# Editing a nanobody against a phage head closure protein

The target is a phage head closure protein from Hyphomicrobiales, or possibly one domain of it.

Target sequence: MTVFFIDPGRFRAPLALDVADLEPDGAGGLTGGWTETASFYGRVEPVAAGPRFAGDQFLEDTTHRITIRHRADVKAGMRLRKAGRHFAILSVHDPDESGRYLVCLAREEQL

Starting nanobody, numbered sequentially along the chain: DVQLQASGGGSVQAGGSLRLSCVASQNITDDMALGWYRQVPGSQRERVALIYSETTNYAGSVEGRFTISRDNAKNSIYLQMNNLKPEDSAVYYCRAILGISYWGQGTQVTVSS

A model of the two together, with the target as the first chain:
């Protein structure tokens, strides 16, 4: 397959979009870390060994590709969350420059 | 350090309207998440509304009645509250989030039946 195909009917994963939000915990440390700013559906795909598009590069530590409908408020440094799983957004791009979709390259944060 | 000053609270009959204002001591930027929260005695603060970039979010209990907005040129965050109900009575706080949260002082809203 040499063409990336996006099927928005597969945008079935409920996702929350978070920004960093640390607060003091009352015991001299910091706690918490995130506030949800939006929720929407997307497709969460693990990165697998396979063909790469010419000129495309995975970022270091990318574990997942998350595809959503285009929106202005999703940026690197934010986090996507699915059912207790957390994905740090490493980069965001419009895969076909149509203004319809965004692809987020993300690292799943581990225990 | 961002300091926030909330105002515009007061007493109003059910069905009435109030507009809350919150002025920041520093420039408000588009990379801040800005919000209004409320607290009834004995409860935790709850989010009423949040604005980030072009996206707004509302608690279900206020959707369609309350509108959050901001004016970056005036360093201000607003909450327009229409069709107020007695259950909207609370202390209202504004919040700005940029890595950490900054909170305003509360302004009391009291809605009589």
């Amino acid at each position: 397959m040499t063409v990336f195909f996006i099927d928005p009917g597969r945008f079935r994963a409920p996702l929350a979009l978070d920004v960093a939000d640390l607060e003091p915990d009352g015991a001299g440390g910091l706690t918490g870390g995130w506030t949800e700013t939006a929720s929407f559906y997307g497709r969460v795909e693990p990165v697998a060994a396979g063909p790469r598009f010419a000129g495309d590069q995975f970022l270091e530590d990318t574990t997942h590709r998350i595809t959503i409908r285009h929106r202005a408020d999703v940026k690197a440094g934010m986090r996507l969350r699915k059912a207790g799983r957390h994905f740090a957004i490493l980069s965001v791009h419009d895969p076909d420059e149509s203004g319809r979709y965004l692809v987020c390259l993300a690292r799943e944060e581990q225990l | 350090d961002v300091q926030l000053q909330a105002s515009g609270g007061g007493s109003v009959q059910a069905g009435g309207s109030l507009r809350l204002s919150c002025v920041a001591s520093q420039n408000i930027t588009d990379d801040m998440a800005l919000g209004w929260y409320r607290q009834v005695p004995g409860s935790q603060r709850e989010r009423v509304a949040l604005i980030y970039s072009e996206t707004t979010n509302y608690a279900g209990s206020v959707e369609g009645r309350f509108t959050i907005s901001r004016d970056n040129a005036k360093n201000s965050i607003y909450l327009q509250m229409n069709n107020l109900k007695p259950e909207d009575s609370a202390v209202y706080y504004c919040r700005a989030i940029l890595g950490i949260s900054y909170w305003g002082q509360g302004t009391q809203v009291t809605v009589s039946s």

Every structure and outcome here is a computed prediction, and none has been tested by experiment.

## Step 1: S53Y

The binder's S53, in CDR2, rests against the target's D73. With a bulky tyrosine there, does the S53Y variant show enhanced predicted affinity over the starting design?

No, the two are comparable. Y53 reaches target A72 as well as D73, and binder Y52, L50 and R95 add contacts. However, binder T55 loses its hydrogen bonds to target R71 and D73, and binder I100 leaves target L22. Gains and losses may cancel, and the starting design remains the running best.

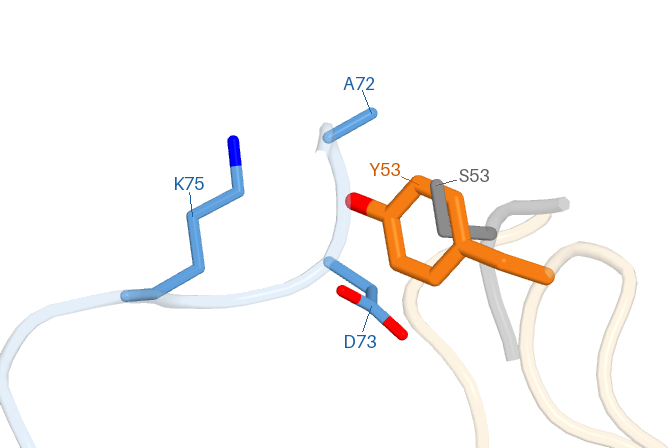
S53Y, with the old side chain in gray, the new one in orange, and target A72, D73 and K75 in blue. In every panel, a dashed line is a polar contact in that particular model; only those that persist from model to model count as bonds in the text.

## Step 2: R95S

In CDR3, the binder's R95 forms salt bridges with the target's D21 and E23. Does R95S confer improved recognition of the target in the model?

No, predicted recognition worsens greatly, and the variant cannot be placed reliably on the target. Serine is short and neutral, so it probably leaves these acidic side chains without the positive partner they need. The edit is dropped.

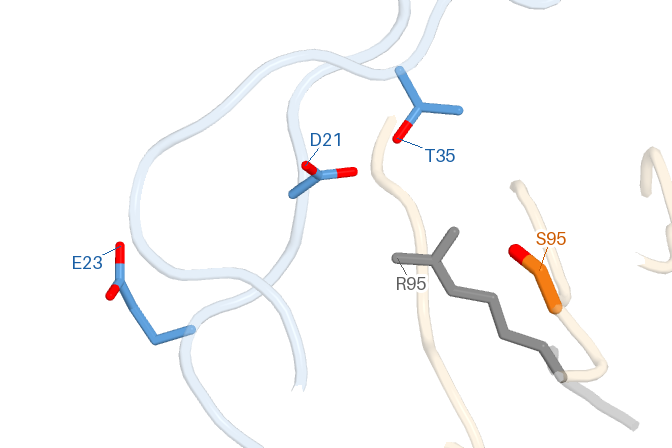
R95S, shown with target D21, E23 and T35.

## Step 3: R95K

Take the same arginine, paired with target D21 and E23, and make it lysine. How does R95K change predicted binding?

It boosts binding in the model, and K95 joins the running best. Lysine keeps the salt bridges, while binder S53 eases away from target D73 and binder I100 from target L22. The contacts do not explain the gain, though lysine's compact charged tip may fit between the carboxylates more comfortably.

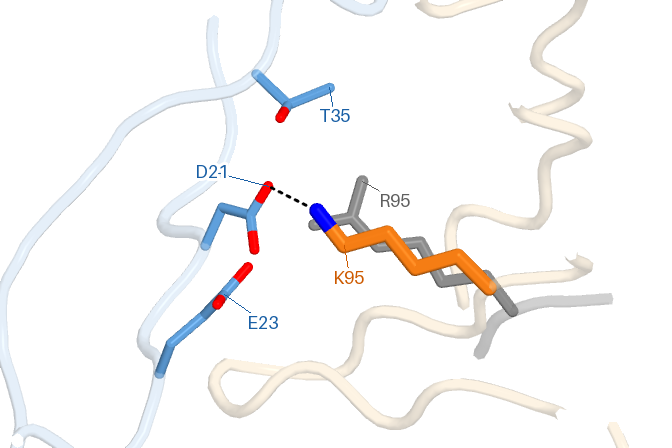
R95K beside target D21, E23 and T35.

## Step 4: Y52R

The binder's Y52, in CDR2, lies across the target's V19, T37, D73 and M78. With Y52R, does predicted binding go up, go down or stay flat?

Up, and R52 is carried forward. Arginine still lies against V19, T37 and M78, and it hydrogen-bonds to the backbone of D73. Binder D31 gains a salt bridge with target K75, while binder N57 loses its hydrogen bond to the backbone of target T37. Arginine plausibly suits this mixed patch because its stem covers the nonpolar part while its broad, positive tip approaches an acidic residue.

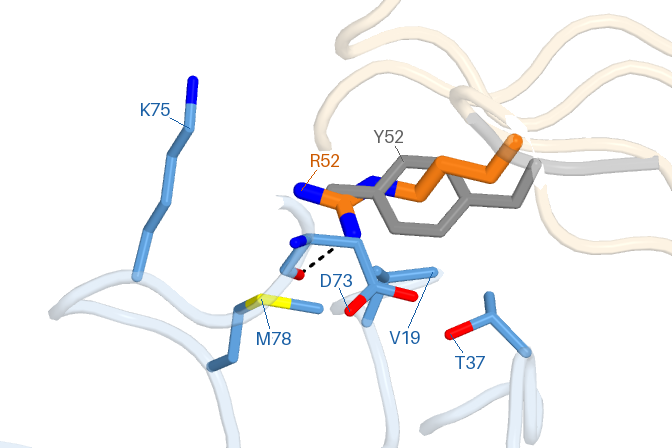
Y52R among target V19, T37, D73, K75 and M78.

## Step 5: I100L

The binder's I100, in CDR3, now leans on the target's L30. Does the I100L variant show enhanced predicted affinity over the running best?

No, it is comparable, so I100 stays. Leucine meets L30 too, which suggests that this hydrophobic contact is indifferent to where the side chain branches.

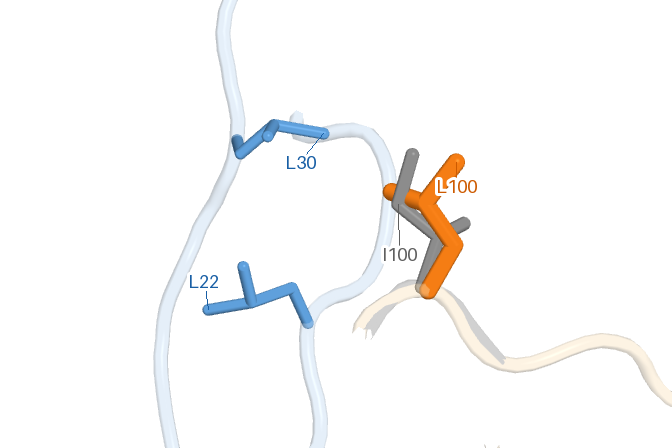
I100L near target L22 and L30.

## Step 6: S53Y

In the running best, which carries R52 and K95, the binder's S53 only grazes target D73. Does S53Y confer improved predicted recognition in this setting?

Yes, modelled recognition improves, and Y53 is kept. The ring settles against target A72 and D73, and binder R52 now presses on D73 too, although binder D31 loses its salt bridge with target K75.

The same edit made little difference in step 1. This time binder T55 keeps its hydrogen bond to target R71, so the ring may be covering the loop at less cost to its neighbours. The value of an edit can depend on what surrounds it.

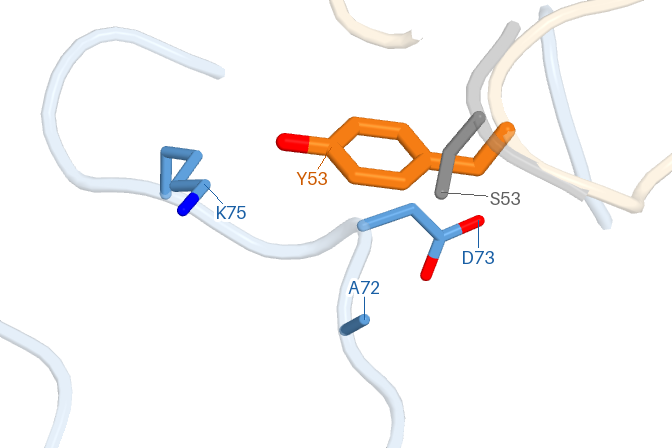
S53Y alongside target A72, D73 and K75.

## Step 7: I97N

The binder's I97, in CDR3, sits against the target's D21 and T35. Asparagine is similar in size but polar. How does I97N change predicted binding?

It erodes it severely, and I97 stays. N97 hydrogen-bonds to the backbone of target A20, and the binder shifts on the target. The new bond apparently cannot replace the snug fit of isoleucine. Even polar target residues have carbon surfaces on which a hydrophobic side chain can rest.

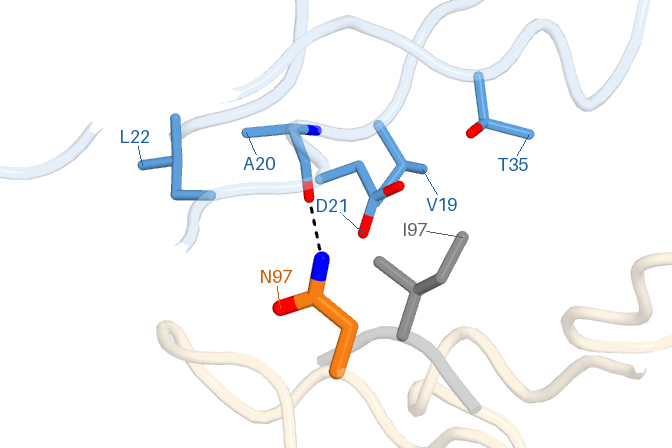
I97N with target V19, A20, D21, L22 and T35.

## Step 8: T55N

The binder's T55, in CDR2, touches target A38 and hydrogen-bonds to target R71. Up, down or flat: what does T55N do to predicted binding?

Flat, so T55 remains. Asparagine keeps the contact with A38 and bonds to target D73 instead of R71. Trading one polar partner for another on the same loop seems to be an even exchange.

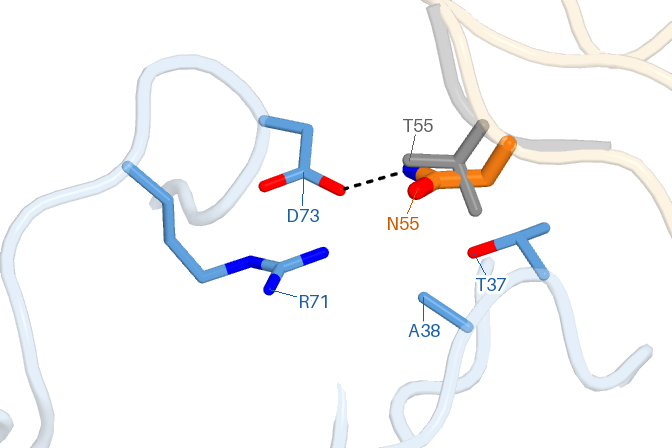
T55N near target T37, A38, R71 and D73.

## Step 9: S101A

The binder's S101, in CDR3, hydrogen-bonds through its side chain to target D21 and the backbone of target L22. Its own backbone also pairs with that of L22. Is the S101A variant predicted to show enhanced affinity over the running best?

No, it comes out comparable, and S101 is retained. Alanine gives up the hydroxyl's bonds but keeps the backbone pairing and touches target E23. The hydroxyl therefore looks dispensable, perhaps because its bonds to the target only replace those it would make with water.

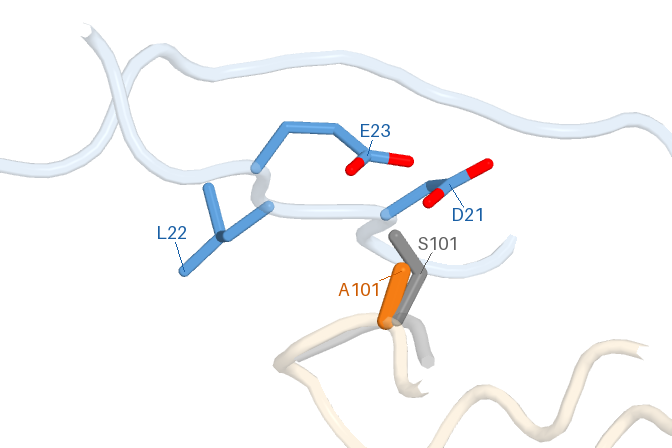
S101A beside target D21, L22 and E23.

## Step 10: S101V

Now replace that serine, with its hydrogen bonds to target D21 and L22, by valine. Does S101V confer improved recognition in the model?

No, predicted recognition worsens, and the edit is set aside. Valine keeps the backbone pairing and contacts target D21, L22 and E23, but binder K95 loses its salt bridges with D21 and E23. Since alanine is tolerated, the missing hydroxyl is an unlikely cause. More probably, the branched side chain crowds the acidic pair and separates it from the lysine.

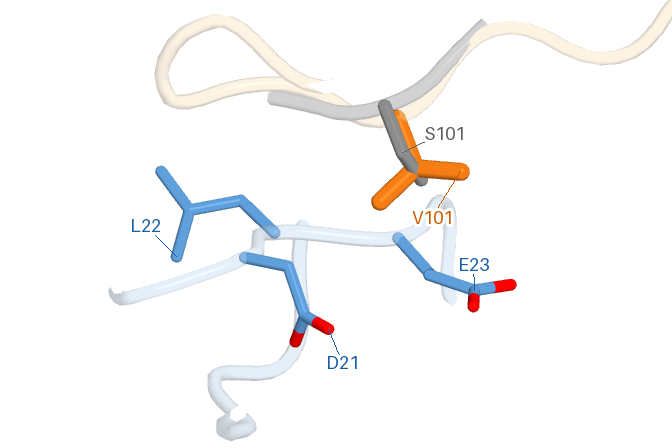
S101V beside target D21, L22 and E23.

## Step 11: R52K

The binder's R52 spans target V19, T37, D73 and M78 and hydrogen-bonds to the backbone of D73. How does R52K, which keeps the charge, change predicted binding?

It erodes it sharply, leaving no dependable bound arrangement, so R52 stays. Positive charge alone appears insufficient here. Lysine lacks arginine's reach and its flat guanidinium group, which may be needed to cover this patch. The same substitution helped at binder position 95, so even a conservative edit must be judged site by site.

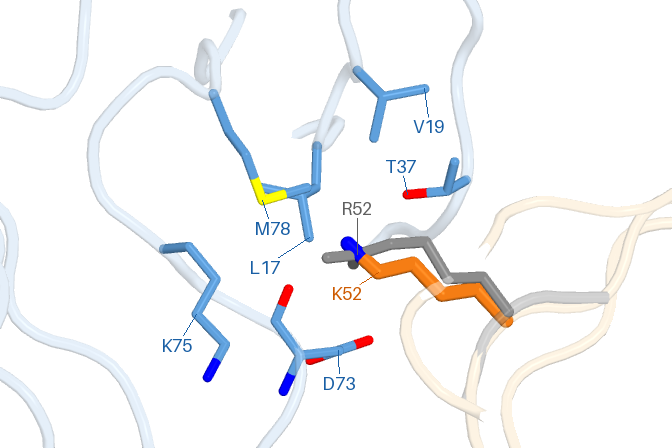
R52K, overlaid on the earlier design's pose, with target L17, V19, T37, D73, K75 and M78.

## Step 12: D31E

The binder's D31, in CDR1, has no lasting contact with the target in the running best. D31E lengthens it by one carbon. Is predicted binding up, down or flat?

Flat, and D31 stays. Glutamate only brushes target K75, while binder R52 loses some contact with target D73. Position 31 probably lies too near the rim for the extra reach to matter.

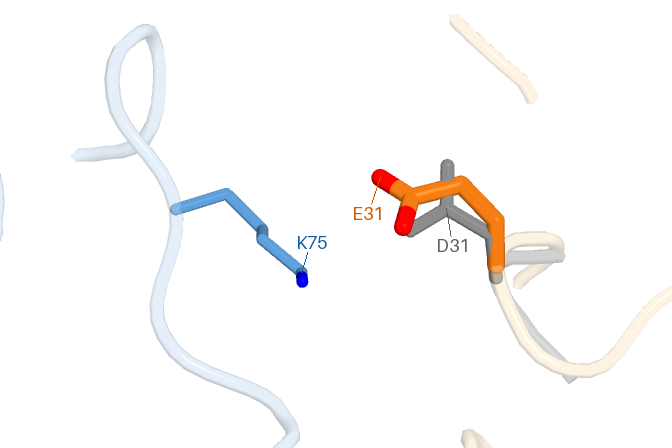
D31E and target K75.

## Step 13: I97Q

Return to the binder's I97, resting on target D21 and T35. With a longer side chain ending in an amide, does the I97Q variant show enhanced predicted affinity?

No, it is greatly diminished, and the model finds no convincing placement for the binder. I97 is kept. Asparagine and glutamine both fare badly despite their different lengths, which suggests that this spot needs isoleucine's nonpolar surface, its branched shape, or both.

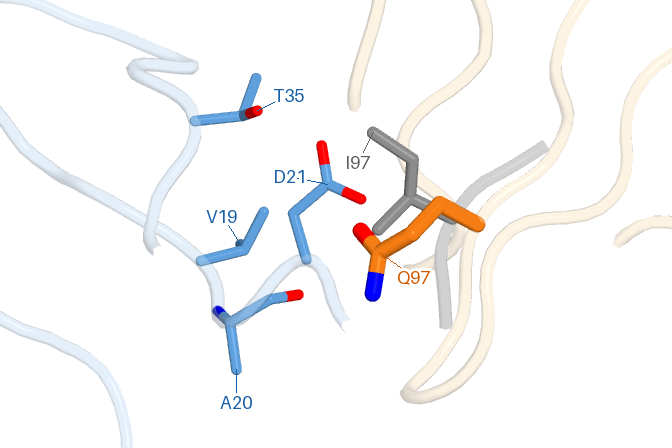
I97Q, overlaid on the earlier design's pose, with target V19, A20, D21 and T35.

## Step 14: Y53R

The binder's Y53 covers target A72 and D73. Does Y53R, which brings a positive charge to this spot, confer improved predicted recognition?

No, modelled recognition worsens, and Y53 stays. Arginine touches D73 but no longer A72, and it comes close to the target's positively charged K75. Binder R52 also loses some contact with D73. Charge repulsion and poorer coverage of the loop are the likely costs.

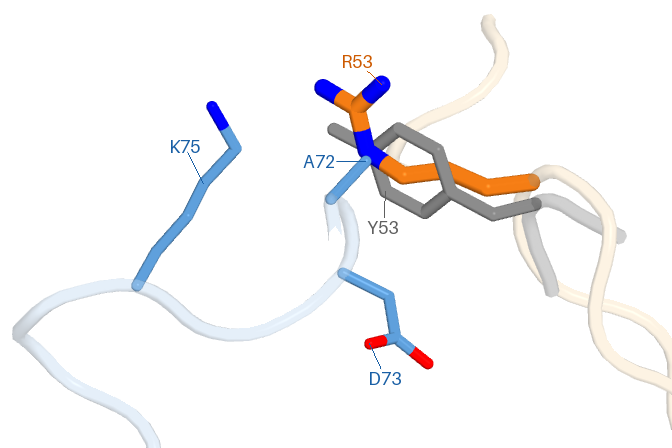
Y53R near target A72, D73 and K75.

## Step 15: I100L

The binder's I100 still rests on target L30, and the running best has gained Y53 since step 5. How does I100L change predicted binding now?

It leaves it about as it is, and I100 remains. Leucine again contacts L30. Unlike S53Y, this edit behaves alike in both settings, probably because either isomer supplies enough nonpolar surface.

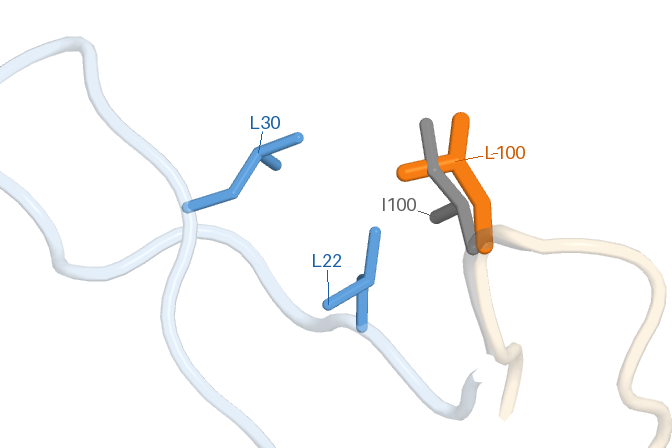
I100L with target L22 and L30.

## Step 16: R52Y

The binder's R52 contacts target V19, T37, D73 and M78 and bonds to the backbone of D73. R52Y restores the original tyrosine, now next to Y53. Does predicted binding go up, go down or stay flat?

Down, so R52 is kept. Tyrosine touches the same residues and makes the same hydrogen bond, so the contacts do not explain the drop. Arginine may do best because it combines a flat group, which lysine lacks, with a positive charge near D73, which tyrosine lacks.

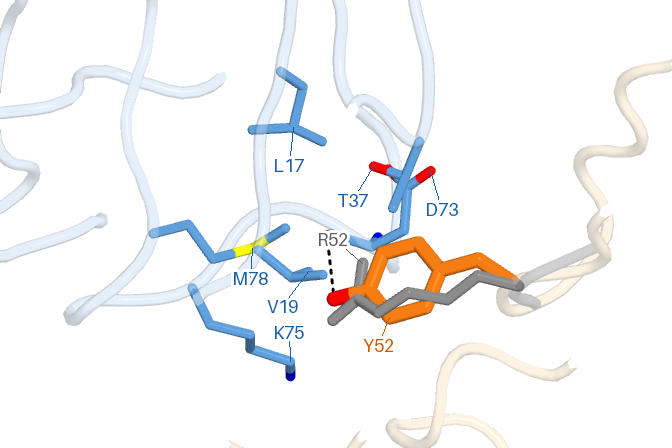
R52Y among target L17, V19, T37, D73, K75 and M78.

## The design with Y52R, S53Y and R95K

The overall best carries Y52R, S53Y and R95K. It is predicted to bind far better than the starting nanobody, and its interface is modelled with confidence.

Final sequence: DVQLQASGGGSVQAGGSLRLSCVASQNITDDMALGWYRQVPGSQRERVALIRYETTNYAGSVEGRFTISRDNAKNSIYLQMNNLKPEDSAVYYCKAILGISYWGQGTQVTVSS

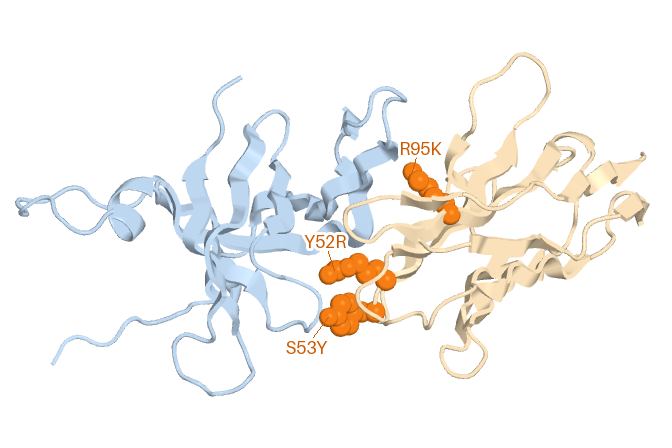
The whole final complex, with the target in pale blue, the binder in pale orange, and side chains that differ from the start as orange spheres.

## What this target wants from a binder

In CDR3, the predictions favor a positive residue at position 95, lysine over arginine, to pair with target D21 and E23, and isoleucine at 97 against target D21 and T35. Position 101 does best small, as serine or alanine, and its backbone joins that of binder G99 in bonding to target L22. Either isoleucine or leucine serves at 100, against target L30.

In CDR2, they favor arginine at 52, across target V19, T37, D73 and M78. With R52 and K95 present, tyrosine is preferred at 53, over target A72 and D73. Position 55 accepts threonine or asparagine, and position 31 in CDR1 accepts either acidic residue. Binder R47 and L50 contact target E36 and T37 respectively, but their importance is untested.

The largest predicted losses come from serine at binder position 95, an amide side chain at 97 and lysine at 52. The predictions also argue against tyrosine at 52, branched bulk at 101 beside the salt bridges, and a positive side chain at 53 near the target's K75.